How does a binder grip a surface where greasy side chains sit among charged ones, and where exposed backbone needs hydrogen-bond partners once water is pushed aside? That is the problem a nanobody faces at this site on the hydrogenase maturation factor HypA from Lachnospiraceae. The complexes we will discuss are modelled, and every binding outcome is a prediction drawn from them.

Here is the target: MHEMSYIMRLAKMAIDTATSNNAKSVESVSIQVGEMTGLIPEYLKRYYPKAVQGTILEGSMLQIEYLPVLVRCRNCSCEYHPDRSNEYLCPSCHGSGSDLLKGREFLIKNIVIND

And here is the starting nanobody: QVQLVESGGGLVQPGGSLRLSCAASGFTFSSYAMTWVRQAPGKGPEWIATIFSSGATIYADSTKGRFTISRDNAKNTLYLQMTSLKPEDTALYYCARVEGPVEDHEVLEYRGPGTQVTVSS

Predicted structure:
Amino acid sequence: MHEMSYIMRLAKMAIDTATSNNAKSVESVSIQVGEMTGLIPEYLKRYYPKAVQGTILEGSMLQIEYLPVLVRCRNCSCEYHPDRSNEYLCPSCHGSGSDLLKGREFLIKNIVIND
Amino acid sequence: QVQLVESGGGLVQPGGSLRLSCAASGFTFSSYAMTWVRQAPGKGPEWIATIFSSGATIYADSTKGRFTISRDNAKNTLYLQMTSLKPEDTALYYCARVEGPVEDHEVLEYRGPGTQVTVSS
């Protein structure tokens, strides 16, 4: 239950944030999820209502921004999405070394509350 | 059954170098992406680098160009060459087989027991 443990941890952080802001209820929780996390957005959305039942988050909407992997080539500085179709190589110079720019996120972007 | 065994850790002075190895067995090594992760005492795991079956690599910014991941598919071995080591690199280093994003709840995260790297004067 990889997704369930992640969504439970996220719910705790969201509850703490909403409570610290004296929320009466929460309308939505918006998160960023990177491709390299291996988490499936569809499963996160499916599990979220169960994870927040009985909490201040109950009835709130989970909104997910999915971030594909983006890297910078160490050879030519091209920014690209590595995947199997390009053998994970730089499309400009075919270099193999890169640095990660996006794709490992798992964080709350914002919470919309009702006070 | 998948087995990963790390070696090459030890005590080094700041500025030193180490080469870590990860011996793999029980699966077709050349078909999988492989990764290095480290965990310092009292901290969560920190991803270091990934190498794909194609030989392509992605590094975490925290490595600052000091680490090199490589693989030898003929020897079923993954490597991490570390240079310019700093005390903050002190951690348990372990390798892992990358499990891609799948909906199958039977996908297992598989890692070795790790090798300790201690950077101290």
């Amino acid at each position: 239950m990889h997704e369930m443990s992640y969504i439970m941890r996220l719910a705790k952080m969201a509850i703490d944030t909403a409570t610290s802001n004296n929320a009466k209820s929460v309308e939505s929780v918006s998160i960023q999820v990177g491709e390299m996390t291996g988490l499936i957005p569809e499963y996160l959305k499916r599990y979220y209502p169960k994870a927040v039942q009985g909490t201040i988050l109950e009835g709130s909407m989970l909104q997910i921004e999915y971030l594909p992997v983006l890297v910078r080539c160490r050879n030519c500085s091209c920014e690209y999405h590595p995947d199997r179709s390009n053998e994970y190589l730089c499309p400009s110079c075919h270099g193999s070394g890169s640095d990660l720019l996006k794709g490992r996120e798992f964080l709350i972007k914002n919470i919309v509350i009702n006070d | 059954q998948v087995q990963l065994v790390e070696s090459g850790g030890g005590l080094v002075q700041p500025g030193g170098s180490l080469r870590l190895s990860c011996a793999a067995s029980g699966f077709t090594f050349s078909s999988y992406a492989m990764t290095w992760v480290r965990q310092a005492p009292g901290k969560g795991p920190e991803w270091i680098a990934t190498i794909f079956s194609s030989g392509a690599t992605i590094y975490a910014d925290s490595t600052k160009g000091r680490f090199t991941i490589s693989r030898d598919n003929a020897k079923n071995t993954l490597y991490l060459q570390m240079t310019s080591l700093k005390p903050e690199d002190t951690a348990l280093y372990y390798c892992a087989r990358v499990e891609g994003p799948v909906e199958d709840h039977e996908v297992l995260e598989y890692r070795g027991p790790g090798t300790q790297v201690t950077v101290s004067s």

Numbering runs sequentially along each chain, not by an antibody scheme. Substitutions are always in the binder, and each candidate is compared with the parent sequence, the best design so far.

We begin in CDR2, where I58 rests against target V71 and L100. If we introduce I58L, we see looser predicted binding. No reliable pose emerges, but since leucine is just as large and greasy, shape probably matters here.

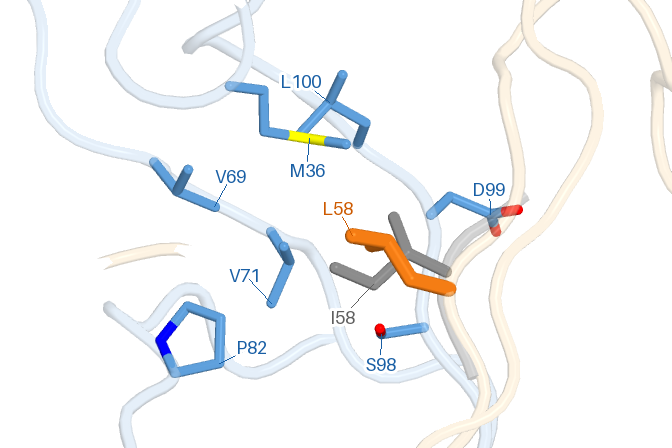
I58L, with the old side chain gray, the new one orange, and target residues including V71 and L100 blue. Dashes in these pictures mark polar contacts in a single prediction; the text goes by what most predictions agree on, which may be fewer bonds.

A56S+I58L repeats that change and also alters A56, which touches target Y88. This variant gives a large loss in predicted affinity, with no dependable pose. It fares worse than I58L alone, suggesting that a hydroxyl beside that ring adds a cost.

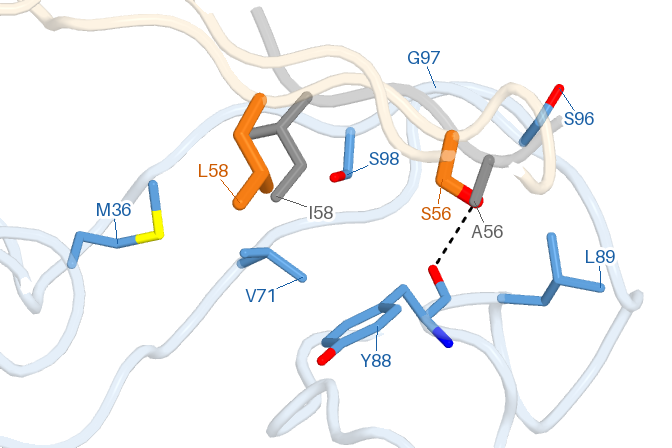
A56S+I58L, shown with target V71, Y88 and S96.

Y59V replaces a tyrosine that lies against target R74 while its backbone pairs with target S98 and L100. Here, predicted binding goes down sharply. The geometry is uncertain, though a short, branched valine may make a poor partner for the arginine.

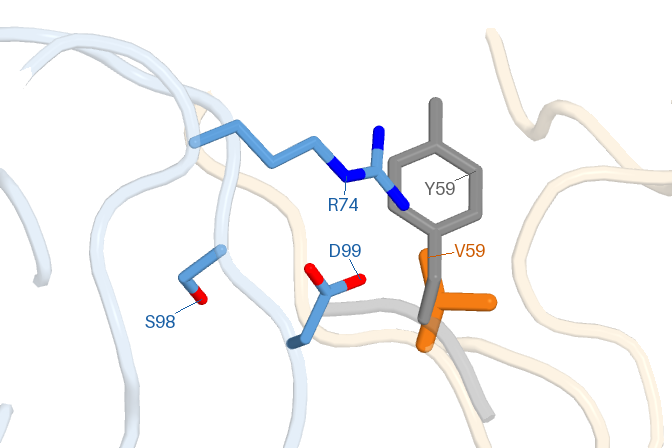
Y59V beside target R74, S98 and D99.

Now take T57E. The threonine pairs its backbone with target S96 and S98 and makes further hydrogen bonds to both. With glutamate, the binder likely ranks far below the parent sequence. No convincing pose results; losing the hydroxyl or adding charge could be responsible.

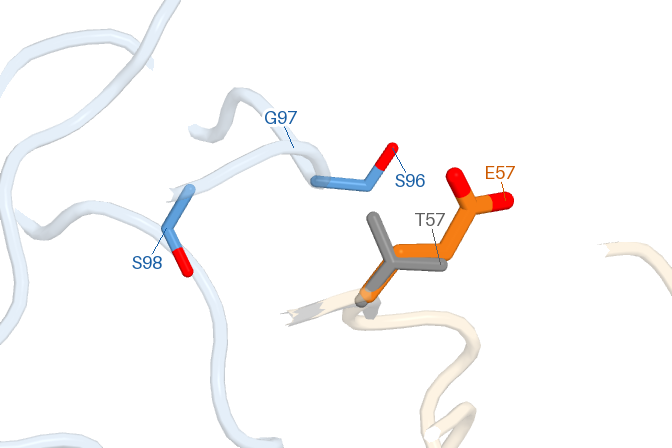
T57E laid onto the earlier design's pose, near target S96, G97 and S98.

A56S+E103D changes the alanine on target Y88 and a CDR3 glutamate that grazes target I40. The predicted outcome, against the parent sequence, is a loss. The pose is unresolved, and we cannot divide the blame.

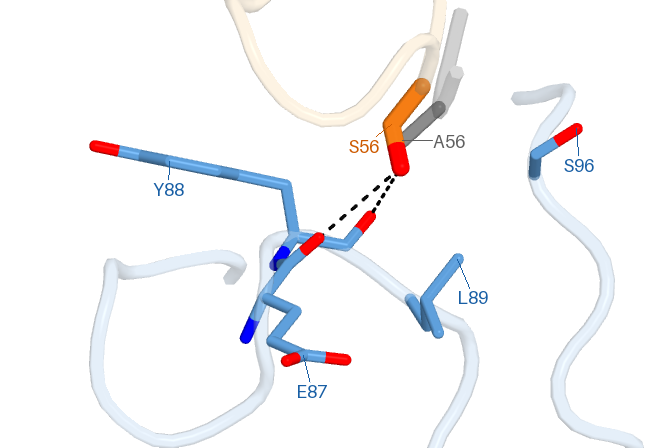
A56S near target E87, Y88 and L89.

Y59Q returns us to the tyrosine on target R74. If we introduce glutamine, we expect much looser binding. No trustworthy structure tells us why.

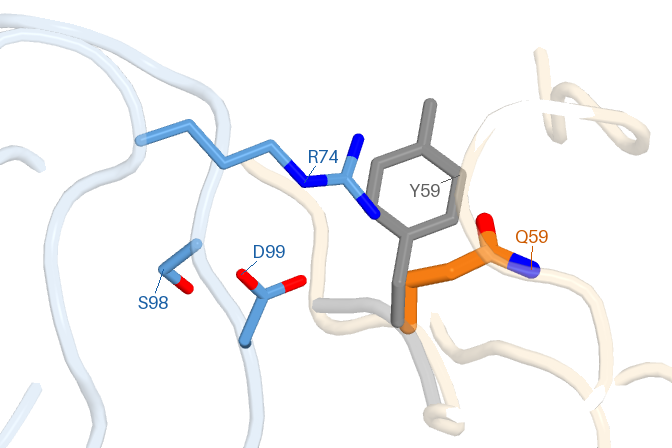
Y59Q beside target R74, S98 and D99.

I58H+H105S alters the isoleucine on target V71 and L100, plus a CDR3 histidine touching target Y43. The result is a large predicted affinity loss, without a settled pose. A polar ring may suit that greasy patch poorly, but neither substitution is isolated.

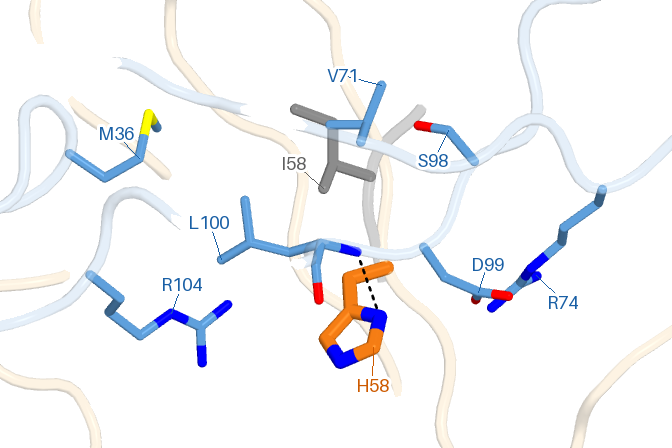
I58H among target M36, V71 and L100.

F52M+Y59K removes two CDR2 rings, which meet target Y88 and R74 respectively. Computed binding goes down steeply. We lack a reliable pose, so repulsion between lysine and arginine is only one possibility.

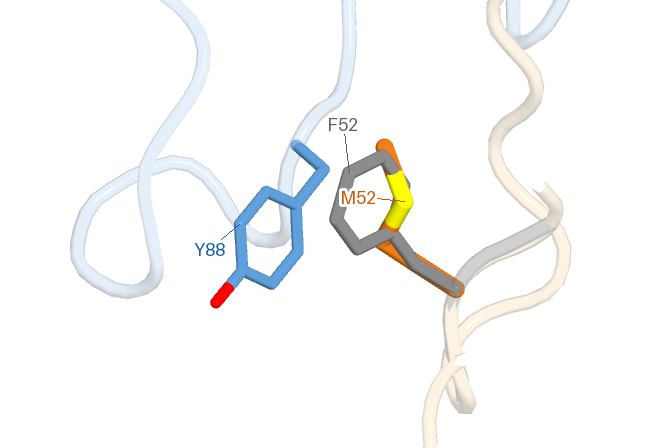
F52M laid onto the earlier design's pose, beside target Y88.

Y59N puts asparagine in place of the ring on target R74. With it, the binder likely ranks alongside the parent sequence, which we keep. In a shifted pose, N59 retains the arginine contact and backbone pairing, and adds a hydrogen bond to the backbone of target S98. Binder H105 gains contact with target I40, while binder T57 loses one bond to target S96. The added bond may offset the missing ring, through a geometry that the longer glutamine cannot match.

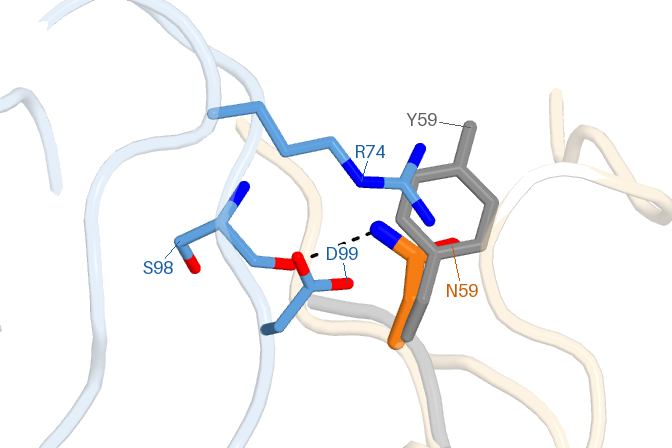
Y59N beside target R74, S98 and D99.

D104G removes a CDR3 aspartate that has no stable target contact. The predicted outcome is a gain, and this becomes the parent sequence. The pose shifts, G104 brushes target M36 and G38, and binder E106 forms a salt bridge with target R104. Shedding the aspartate's charge plausibly lets the loop settle differently.

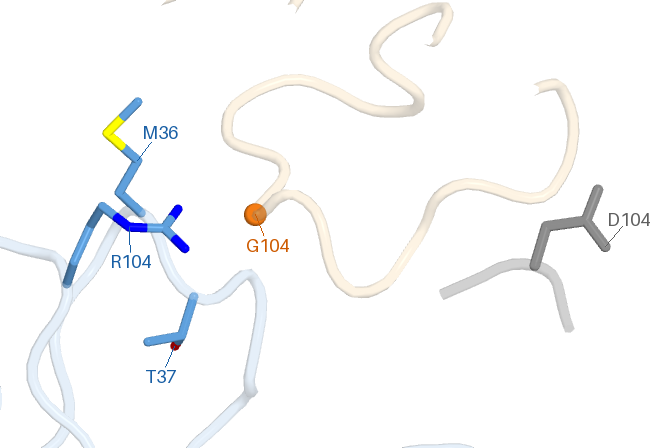
D104G, with the old binder laid onto the new pose, near target M36, T37 and R104.

I58L+Y59L changes the neighbours that cover target V71, L100 and R74. If we introduce both leucines, we see far looser modelled binding. No clear pose forms, consistent with hydrophobicity alone being insufficient here.

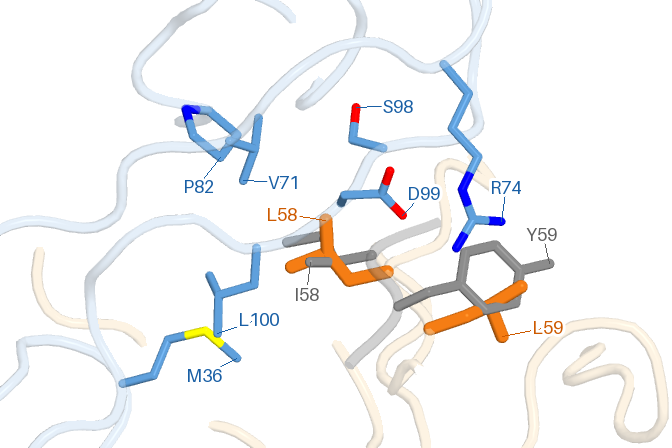
I58L+Y59L among target V71, R74 and L100.

T57R+I58L replaces the threonine bonded to target S96 and S98, and the isoleucine on target V71 and L100. Predicted affinity suffers a large loss. The complex is poorly defined, and because I58L was already unfavourable alone, arginine's share is unclear.

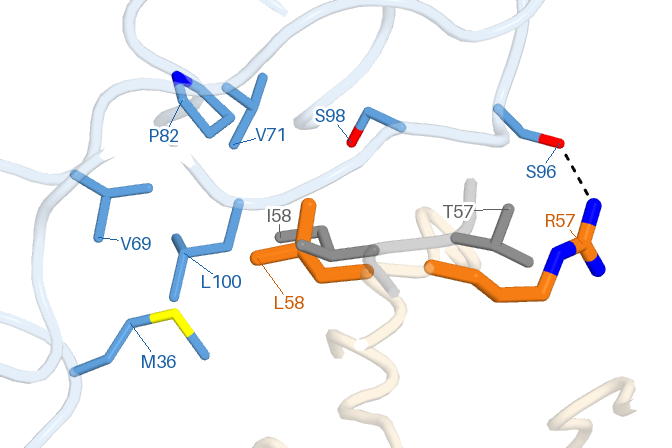
T57R+I58L with target V71, S96, S98 and L100.

In E103L+G104N, the outgoing glutamate has no steady partner, and the glycine only skims target M36 and G38. Predicted binding goes up, and we carry both forward. L103 now lies against target M36, and N104 against target G38. Burying leucine beside methionine could help, though the credit belongs to the pair.

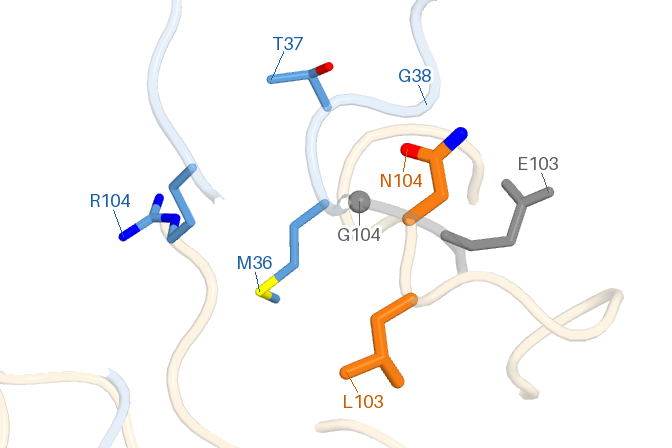
E103L+G104N near target M36, T37 and G38.

T57E+L103F changes the threonine bonded to target S96 and S98, and the leucine on target M36. With both, the binder likely ranks level with the parent sequence, which stays. E57 keeps the backbone pairing but lacks threonine's extra bond to target S96. F103 spreads across target E35, M36, V69, P82 and Y88, while binder N104 leaves target G38. The ring may offset a cost of glutamate, or this parent may simply tolerate it better.

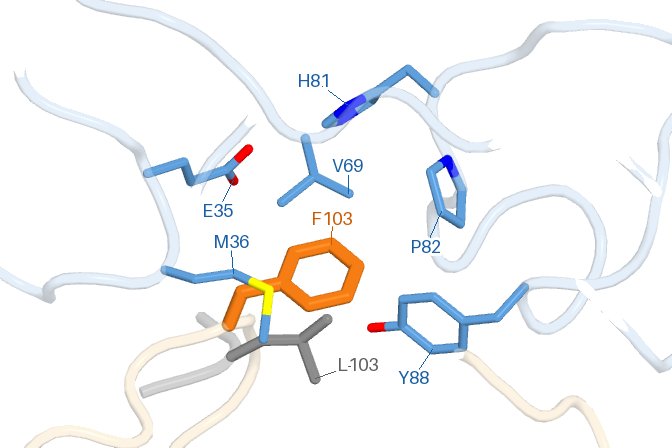
L103F among target E35, M36, V69, P82 and Y88.

A56V+N104Y enlarges the residues touching target Y88 and G38 respectively. Against the parent sequence, the computed outcome is a loss. V56 meets target Y88 and S96, Y104 meets target M36, and binder L103 reaches target V69 and P82. However, binder S54 loses its hold on target E87, which may outweigh those additions.

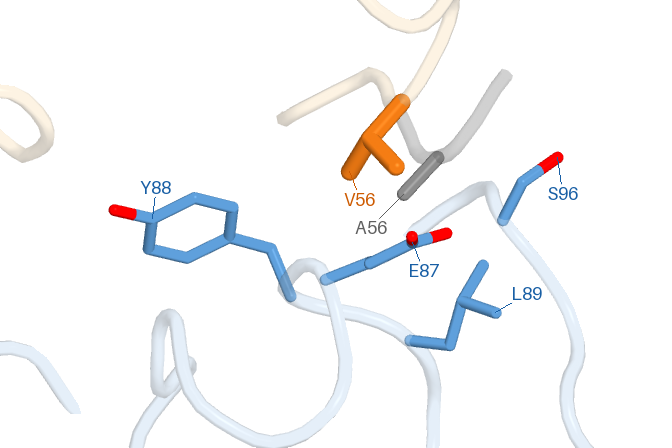
A56V near target E87, Y88 and S96.

S54K+A56N alters that serine, which touches target E87 and bonds to its backbone, and the alanine on target Y88. If we introduce both, we expect far looser binding. N56 bonds to the backbone of target Y88 and contacts target Y88, L89 and S96, but K54 scarcely reaches target E87. Again, new contacts seem unable to replace the serine's.

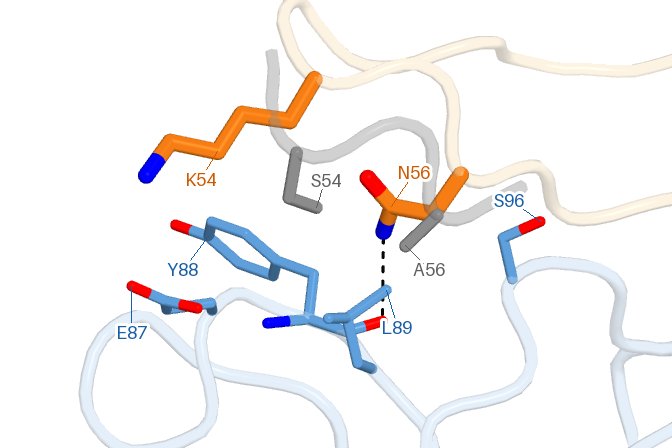
S54K+A56N beside target E87, Y88, L89 and S96.

V102G+N104Q changes a valine resting on target E35 and the asparagine on target G38. This variant gives a predicted affinity gain and becomes the parent sequence. G102 has no lasting contact, and Q104 stays on target G38. Meanwhile, binder P101 gains contact with target R84 and a backbone hydrogen bond to target Y88, and binder L103 reaches target V69. Glycine's flexibility may help its neighbours seat, although neither substitution was tested alone.

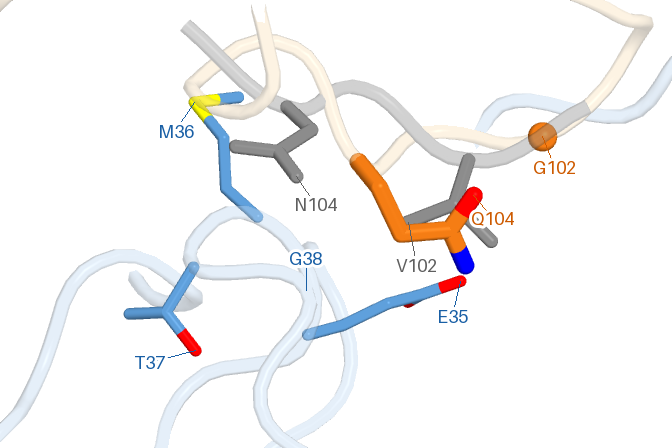
V102G+N104Q near target E35, M36, T37 and G38.

That candidate is the best overall. It differs from the start by V102G+E103L+D104Q and is predicted to bind far better, with a confidently modelled interface.

Its sequence is: QVQLVESGGGLVQPGGSLRLSCAASGFTFSSYAMTWVRQAPGKGPEWIATIFSSGATIYADSTKGRFTISRDNAKNTLYLQMTSLKPEDTALYYCARVEGPGLQHEVLEYRGPGTQVTVSS

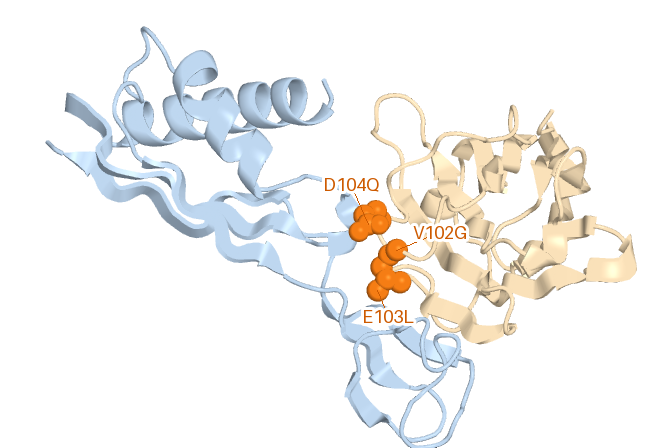
The whole final complex, with the target pale blue, the binder pale orange, and side chains that differ from the start as orange spheres.

So what does this target want? The predictions favour a CDR2 whose backbone, at positions 57 and 59, pairs with target S96, S98 and L100. They favour threonine at 57, isoleucine at 58 against target V71 and L100, and tyrosine or asparagine at 59 against target R74. Small residues suit binder positions 54 and 56, with serine bonding to target E87 and alanine joining binder F52 on target Y88. Framework W47, never varied, covers target M36, L100 and R104.

In CDR3, the predictions favour a combination of glycine at 102, a hydrophobic side chain at 103 and an uncharged residue such as glutamine at 104. In that arrangement, binder H105 and E106 pair with the backbone of target M36, and E106 forms its salt bridge with target R104. They argue against aspartate at 104, leucine at 58, valine or glutamine at 59, and, less firmly, charge at 57 or added bulk at 54 and 56.